The target is Putative MerP, a bacterial protein.

Target sequence: MKILSILLIFWLGMGEGDKDIQKTEIKTSAVCDHCKERLDKALKEVEGLKYAFLDLKTFNLKVKYDAEIISLDEIRTLVSKIGYDADDVPANPASYDKLDGCCKKGAH

Starting nanobody, numbered sequentially along the chain: EVQLVESGGGVVQPGGSLRLSCVASRIPEPIPLMAWYRQTPGNQRDWLATISLDGNTRYADSVKGRFTVSRDNAKNTVYLQMNSLRPEDTALYYCRDALGNYWGQGTLVTVSS

Co-folded model of the target and the binder:
């Protein structure tokens, strides 16, 4: 295991302790630049959510998160609370109603 | 316009216990993700624990095994049970709606002999 030991020493000496970082995509109903801005603002300070980027070609939210702090289901719930579908989690109805018209289903 | 109020802080000896409460008001529905933080003077707020609407919990390594978060959705209240308290646990403790900018005013915990 000499190669693995060297890589572990290199990793520990170079990394800052990313323990359980996961990367995935969440399919959303977010389709426009206003949706992207709303998601960016709402998710910016969520603990454990390191990165969130709405891809306007796919309508997927690319996420990088610390699974020791926040789960994927919890991220889906937060996206729902912002007003968008998140995989199998439907948008929170009250939050959806508050979206601008361009962000609602059927606007495009 | 969510309002969060922490309570239950006080002075306790090392090895002692306290139970903090965070009551949420002015909300149309239960907050899906609530978190506890603490802050010492001159430092950033440190994340301690998170609890989901379904009761799933996560803890920072520094408090794992000593602190327990729970919630009572009927009362819109989240609790932090703190056991085996140490002087380094002395801080101002906050609850937070994980999605919004809503913080409580904080409750002070002092652990000293």
């Amino acid at each position: 295991m000499k190669i693995l030991s060297i890589l572990l020493i290199f990793w520990l000496g170079m990394g800052e302790g990313d323990k359980d970082i996961q990367k995935t995509e969440i399919k959303t109903s977010a389709v426009c630049d206003h949706c992207k801005e709303r998601l960016d603002k709402a998710l910016k300070e969520v603990e454990g959510l390191k990165y969130a980027f709405l891809d306007l070609k796919t309508f997927n939210l690319k996420v990088k998160y610390d699974a020791e702090i926040i789960s994927l289901d919890e991220i889906r719930t937060l996206v729902s609370k912002i007003g968008y579908d998140a995989d199998d989690v439907p948008a929170n109805p009250a939050s959806y109603d508050k979206l601008d018209g361009c962000c609602k289903k059927g606007a495009h | 316009e969510v309002q969060l109020v922490e309570s239950g802080g006080g002075v306790v000896q090392p090895g002692g216990s306290l139970r903090l409460s965070c009551v949420a008001s002015r909300i149309p529905e239960p907050i899906p993700l609530m978190a506890w933080y603490r802050q010492t003077p001159g430092n950033q707020r440190d994340w301690l624990a998170t609890i989901s609407l379904d009761g799933n919990t996560r803890y920072a390594d520094s408090v794992k095994g000593r602190f327990t978060v729970s919630r009572d959705n009927a009362k819109n209240t989240v609790y932090l049970q703190m056991n085996s308290l140490r002087p380094e646990d002395t801080a101002l403790y906050y609850c937070r709606d994980a999605l919004g900018n809503y913080w409580g005013q904080g409750t002070l915990v002092t652990v000293s002999s």

Every structure and binding effect described here was predicted by computer, not measured.

The first trial made the edit Ala98Gln in the binder's CDR3 loop, where alanine only grazed the target's Glu45 and Val46. It outperformed the start by a wide margin in silico and became the template. Glutamine lay against the target's Glu47 and hydrogen-bonded to its backbone, while the binder's Pro32 gained contact with Leu78. The longer, polar side chain probably reached a partner that alanine could not.

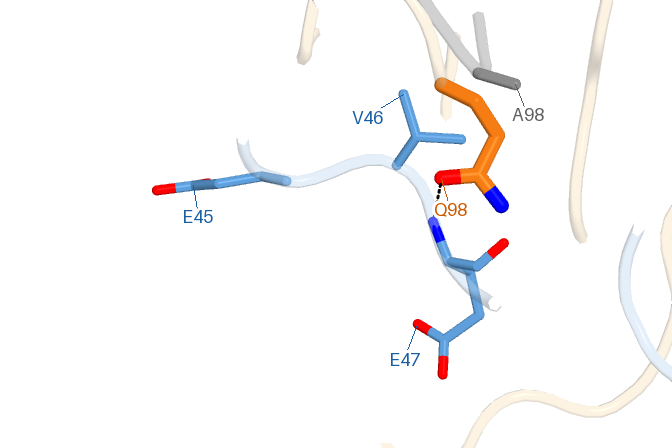
Ala98Gln beside the target's Glu45, Val46 and Glu47, with the old side chain gray, the new one orange and target residues blue. Only one of the repeated predictions is pictured each time, with dashes for its possible hydrogen bonds; the description keeps to bonds found in a majority of the models.

Trial 2 paired Arg58Thr in CDR2 with Asn101Asp in CDR3. Arg58 had lain along the target's Glu68, Ile69 and Ile70 and formed a salt bridge with Glu74, while Asn101 hydrogen-bonded to Glu45. The pair was predicted to be very harmful and was dropped. No reliable complex emerged, perhaps because both edits made the binder more negative opposite acidic residues.

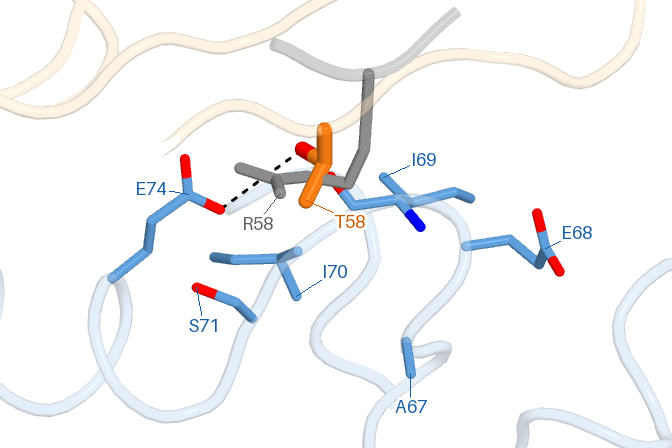
Arg58Thr with the target's Glu68, Ile69, Ile70 and Glu74.

Next came Ser52Pro, at a CDR2 serine resting against the target's Glu74. It underperformed in silico and was set aside. Proline kept that contact, and the binder's Thr50 gained a hydrogen bond to the Ile69 backbone, but its Asp54 now sat near Glu74. Charge repulsion may have contributed, as may proline's rigidity.

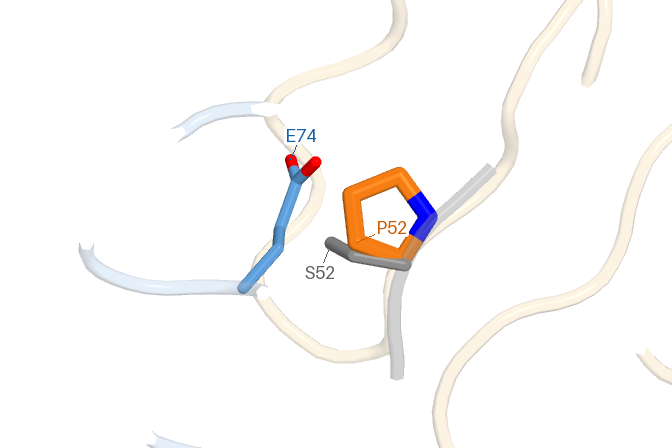
Ser52Pro next to the target's Glu74.

Trial 4 combined Thr57Pro in CDR2 with Gly100Trp in CDR3, replacing residues that had no lasting hold on the target. This was predicted to be helpful, and both edits entered the template. Pro57 stayed out of contact, but Trp100 spread over the target's Arg38, Lys41 and Ala42, with a backbone-to-backbone hydrogen bond to Ala42. Covering that helix plausibly outweighed the contacts shed by the binder's Leu33 and Arg58, though neither edit was tested alone.

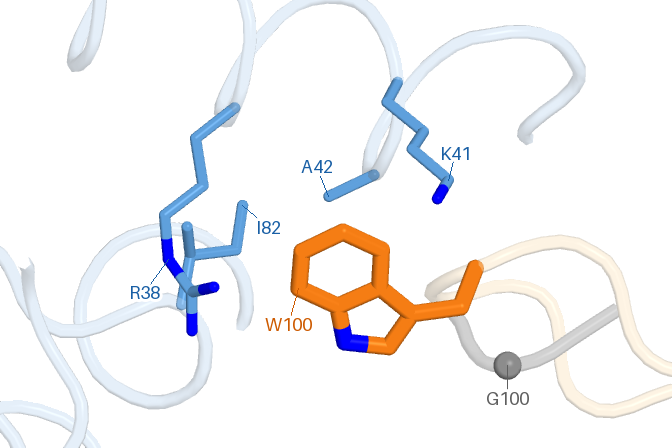
Gly100Trp with the target's Arg38, Lys41 and Ala42.

In trial 5, the edits were Asn56Arg and Gln98Tyr. Asn56, in CDR2, had brushed the target's Glu74, and Gln98 sat against Val46 and Glu47. The variant underperformed badly in silico and was discarded. Arg56 gained a salt bridge with Glu74 and a hydrogen bond to Ser71, and Tyr98 still met Val46 and Glu47. However, the binder's Leu99 lost Ala42 and Leu78, and its Trp100 lost Arg38. The bulky tyrosine may have displaced its neighbors.

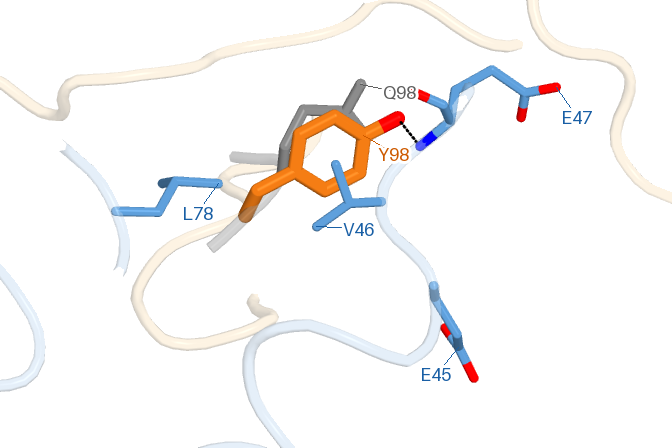
Gln98Tyr among the target's Glu45, Val46, Glu47 and Leu78.

Trial 6 tried Pro28Thr, at a CDR1 position with no regular target contact, alongside Asn101Ser, where asparagine touched and hydrogen-bonded to the target's Glu45. The result outperformed the template in silico and replaced it. Serine engaged Glu45 in the same way and Thr28 stayed clear of the target, so the contacts did not explain the gain.

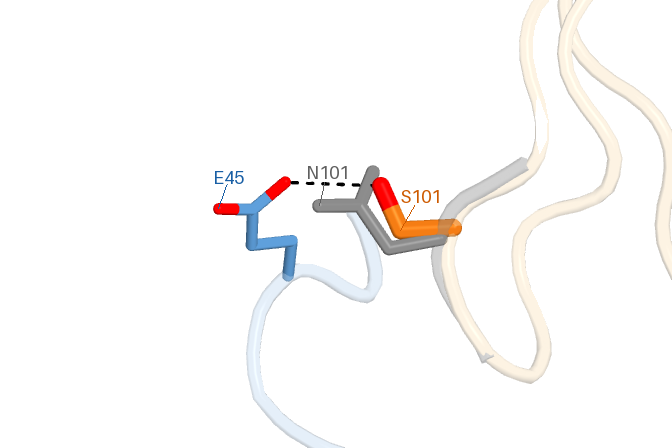
Asn101Ser beside the target's Glu45.

Arg58Ser was tested alone in trial 7, removing an arginine that touched the target's Ile69 and paired with Glu74. The prediction was that this was very harmful, so arginine stayed. Serine still met Ile69 and even hydrogen-bonded to its backbone, but the salt bridge was gone. This acidic patch appeared to favor a long, positively charged side chain.

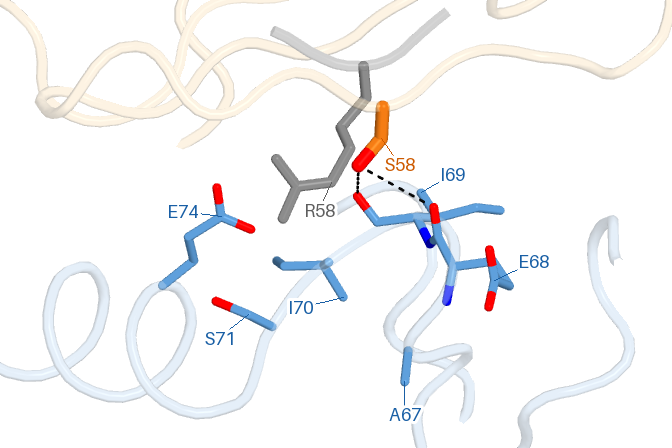
Arg58Ser facing the target's Glu68, Ile69, Ile70 and Glu74.

Trial 8 introduced Arg96Pro in CDR3. The arginine had leaned on the target's Glu45, forming a salt bridge and a hydrogen bond to its backbone. The variant underperformed severely in silico and was rejected, with no dependable binding position found. Proline lacks both arginine's reach and a backbone NH, so it may have distorted the base of the loop.

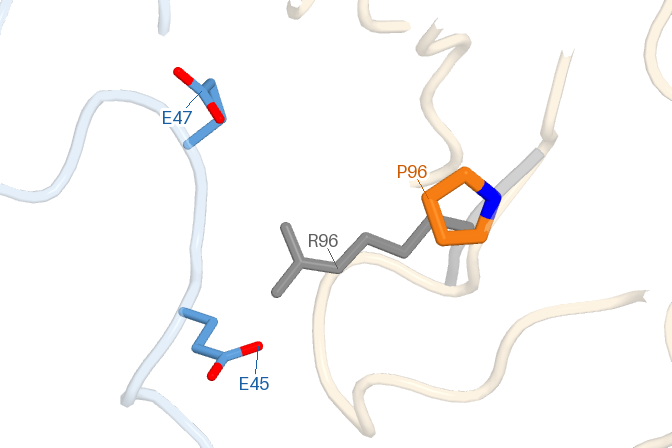
Arg96Pro, overlaid on the template's pose, with the target's Glu45 and Glu47.

The ninth trial joined Gln98Ala to Trp100Tyr. Gln98 had hydrogen-bonded to the backbone of the target's Glu47, and Trp100 covered Arg38, Lys41 and Ala42. Together they were predicted to be highly harmful, and neither was kept. Alanine merely skimmed Glu45 and Val46, tyrosine touched only Ala42, and the binder's Pro32 let go of Leu78. Shrinking both side chains probably weakened the grip on each side of Leu99.

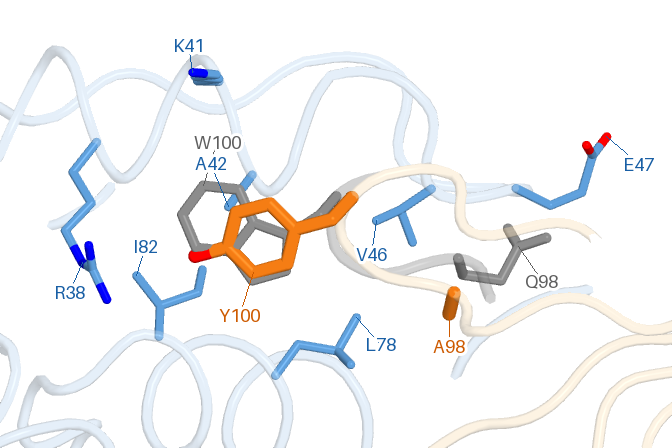
Trp100Tyr and Gln98Ala with the target's Arg38, Lys41, Ala42, Val46 and Glu47.

Trial 10 coupled Trp100Tyr with Ser52His, again changing the residue over the target's Arg38, Lys41 and Ala42, plus the serine against Glu74. This variant underperformed in silico, leaving the template unchanged. Histidine retained Glu74, and tyrosine held Ala42 and its backbone hydrogen bond but missed Arg38 and Lys41. Tryptophan's larger ring system seemed better suited to those long side chains, although histidine may have shared the blame.

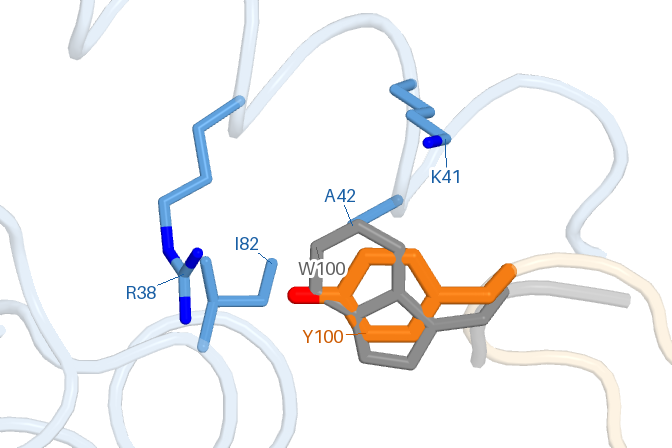
Trp100Tyr near the target's Arg38, Lys41 and Ala42.

In trial 11, Glu29Phe replaced a CDR1 glutamate that formed a salt bridge with the target's Lys81 and a hydrogen bond to Asn92. The edit was predicted to be harmless but brought no clear gain, and it was not adopted. Phenylalanine rested on Lys81, so contact with the lysine's hydrocarbon stem may have offset the lost polar bonds.

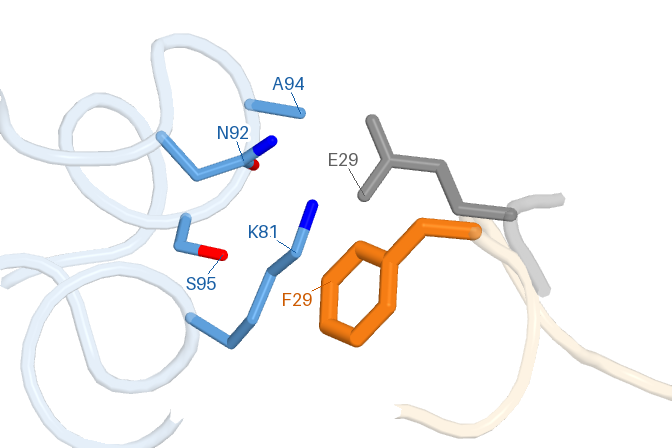
Glu29Phe with the target's Lys81 and Asn92.

Trial 12 brought together Asn56Asp and Leu99Tyr. Asn56 was only just within reach of the target's Glu74, whereas Leu99 nestled among Ala42, Leu78, Lys81 and Ile82. In silico the pair underperformed heavily and was abandoned. The binder could not be placed with confidence. Tyrosine may have been too large for that mostly hydrophobic pocket, and aspartate may have repelled Glu74.

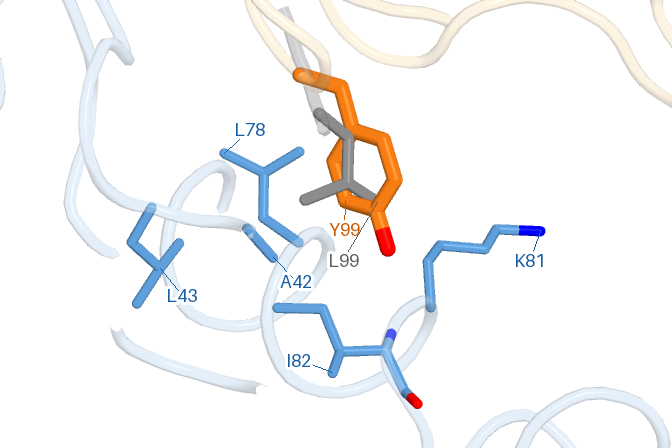
Leu99Tyr amid the target's Ala42, Leu78, Lys81 and Ile82.

Arg58Glu and Arg96Lys followed in trial 13, changing the arginines that formed salt bridges with the target's Glu74 and Glu45, respectively. The combination was predicted to be very harmful and went no further. It yielded no trustworthy complex. Lysine preserved the charge at 96, making the charge reversal opposite Glu74 the likelier cause.

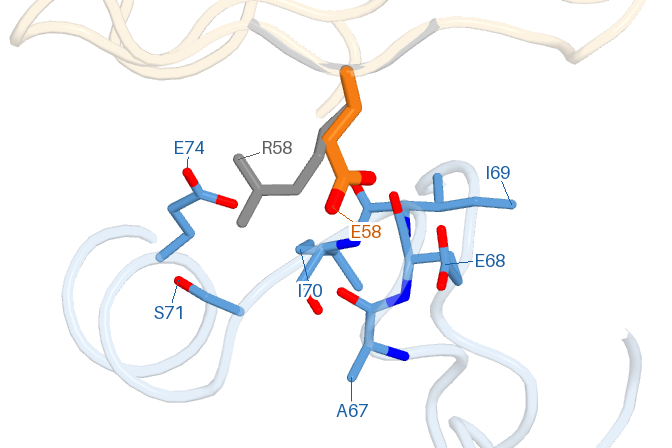
Arg58Glu, overlaid on the template's pose, near the target's Glu68, Ile69 and Glu74.

Trial 14 made Arg96Asn, at the partner of the target's Glu45, together with Leu99Tyr, in the pocket lined by Ala42, Leu78, Lys81 and Ile82. It underperformed drastically in silico, and the template stood. As in the earlier Tyr99 variant, the binding position was uncertain. That again suggested a crowded pocket, though the shorter residue at 96 could also have mattered.

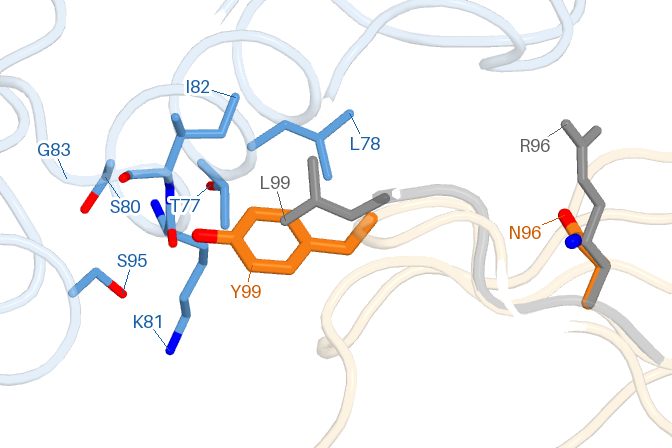
Leu99Tyr and Arg96Asn, overlaid on the template's pose, with the target's Leu78, Lys81 and Ile82.

Trial 15 altered CDR1 with Pro32Gly and Leu33Gln. Pro32 had rested on the target's Leu78 and Lys81, and Leu33 on Ile70 and Leu78. These edits were predicted to be strongly harmful and were left behind. No convincing complex formed, probably because a flexible glycine and a polar glutamine made poor cover for the hydrophobic surface around Leu78.

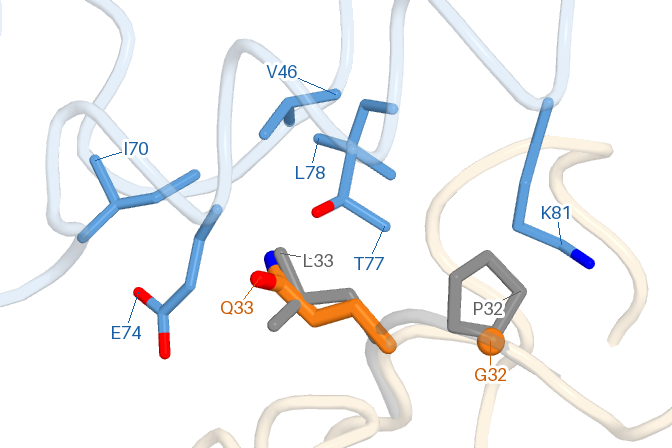
Leu33Gln and Pro32Gly opposite the target's Ile70, Leu78 and Lys81.

Trial 16 paired Ser52Gly with Arg96Met. Ser52 had touched the target's Glu74, while Arg96 held Glu45 through a salt bridge and a backbone hydrogen bond. The variant outperformed the template in silico, and both edits were kept. Methionine lay against Glu45 without either bond, and the binder's Ser101 also lost its hydrogen bond there. Glycine hardly reached Glu74, but the binder's Leu33 regained that residue and Arg58 regained Glu68, even as Asp54 moved near Glu74. Glycine may have let the surfaces settle closer, with methionine's length sufficing at 96, but their contributions were not separated.

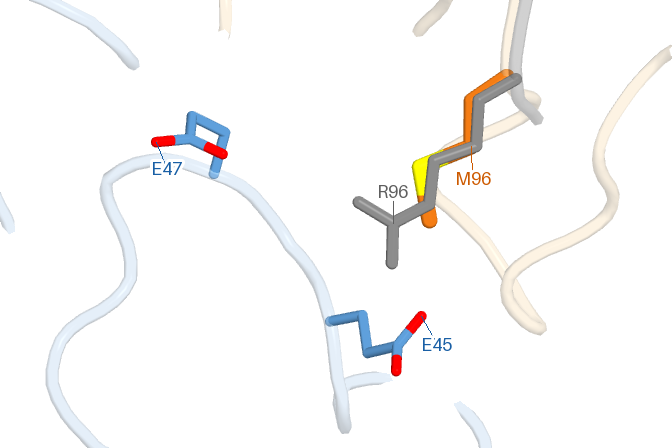
Arg96Met beside the target's Glu45 and Glu47.

That last variant was the best overall. Carrying Pro28Thr, Ser52Gly, Thr57Pro, Arg96Met, Ala98Gln, Gly100Trp and Asn101Ser, it far outperformed the start in silico and had a confidently modelled interface.

Final sequence: EVQLVESGGGVVQPGGSLRLSCVASRITEPIPLMAWYRQTPGNQRDWLATIGLDGNPRYADSVKGRFTVSRDNAKNTVYLQMNSLRPEDTALYYCMDQLWSYWGQGTLVTVSS

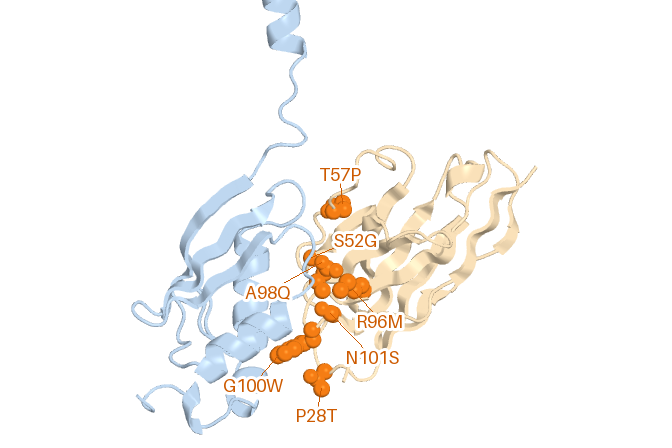
The final complex, with the target pale blue, the binder pale orange and side chains that differ from the start as orange spheres.

For this target, the predictions favored a hydrophobic center, with the binder's Leu99 in the pocket between Ala42 and Ile82, and its Pro32 and Leu33 over Leu78. Around that center, they favored tryptophan at 100 across the target's Arg38, Lys41 and Ala42, glutamine at 98 bonding to the Glu47 backbone, and a positive arginine at 58 opposite Glu74. The framework's Tyr37 and Trp47, never edited, also met the target's Glu47.

Charge looked optional elsewhere: binder position 96 accepted a long, neutral methionine, and 29 took either glutamate or phenylalanine. Small residues appeared to suit 52 and 101. The predictions argued against proline at 52 or 96 and against shortening Arg58. Less certainly, since these edits came in pairs, they also disfavored tyrosine at 98, 99 or 100, loss of the nonpolar side chains at 32 and 33, and new acidic residues facing the target's glutamates.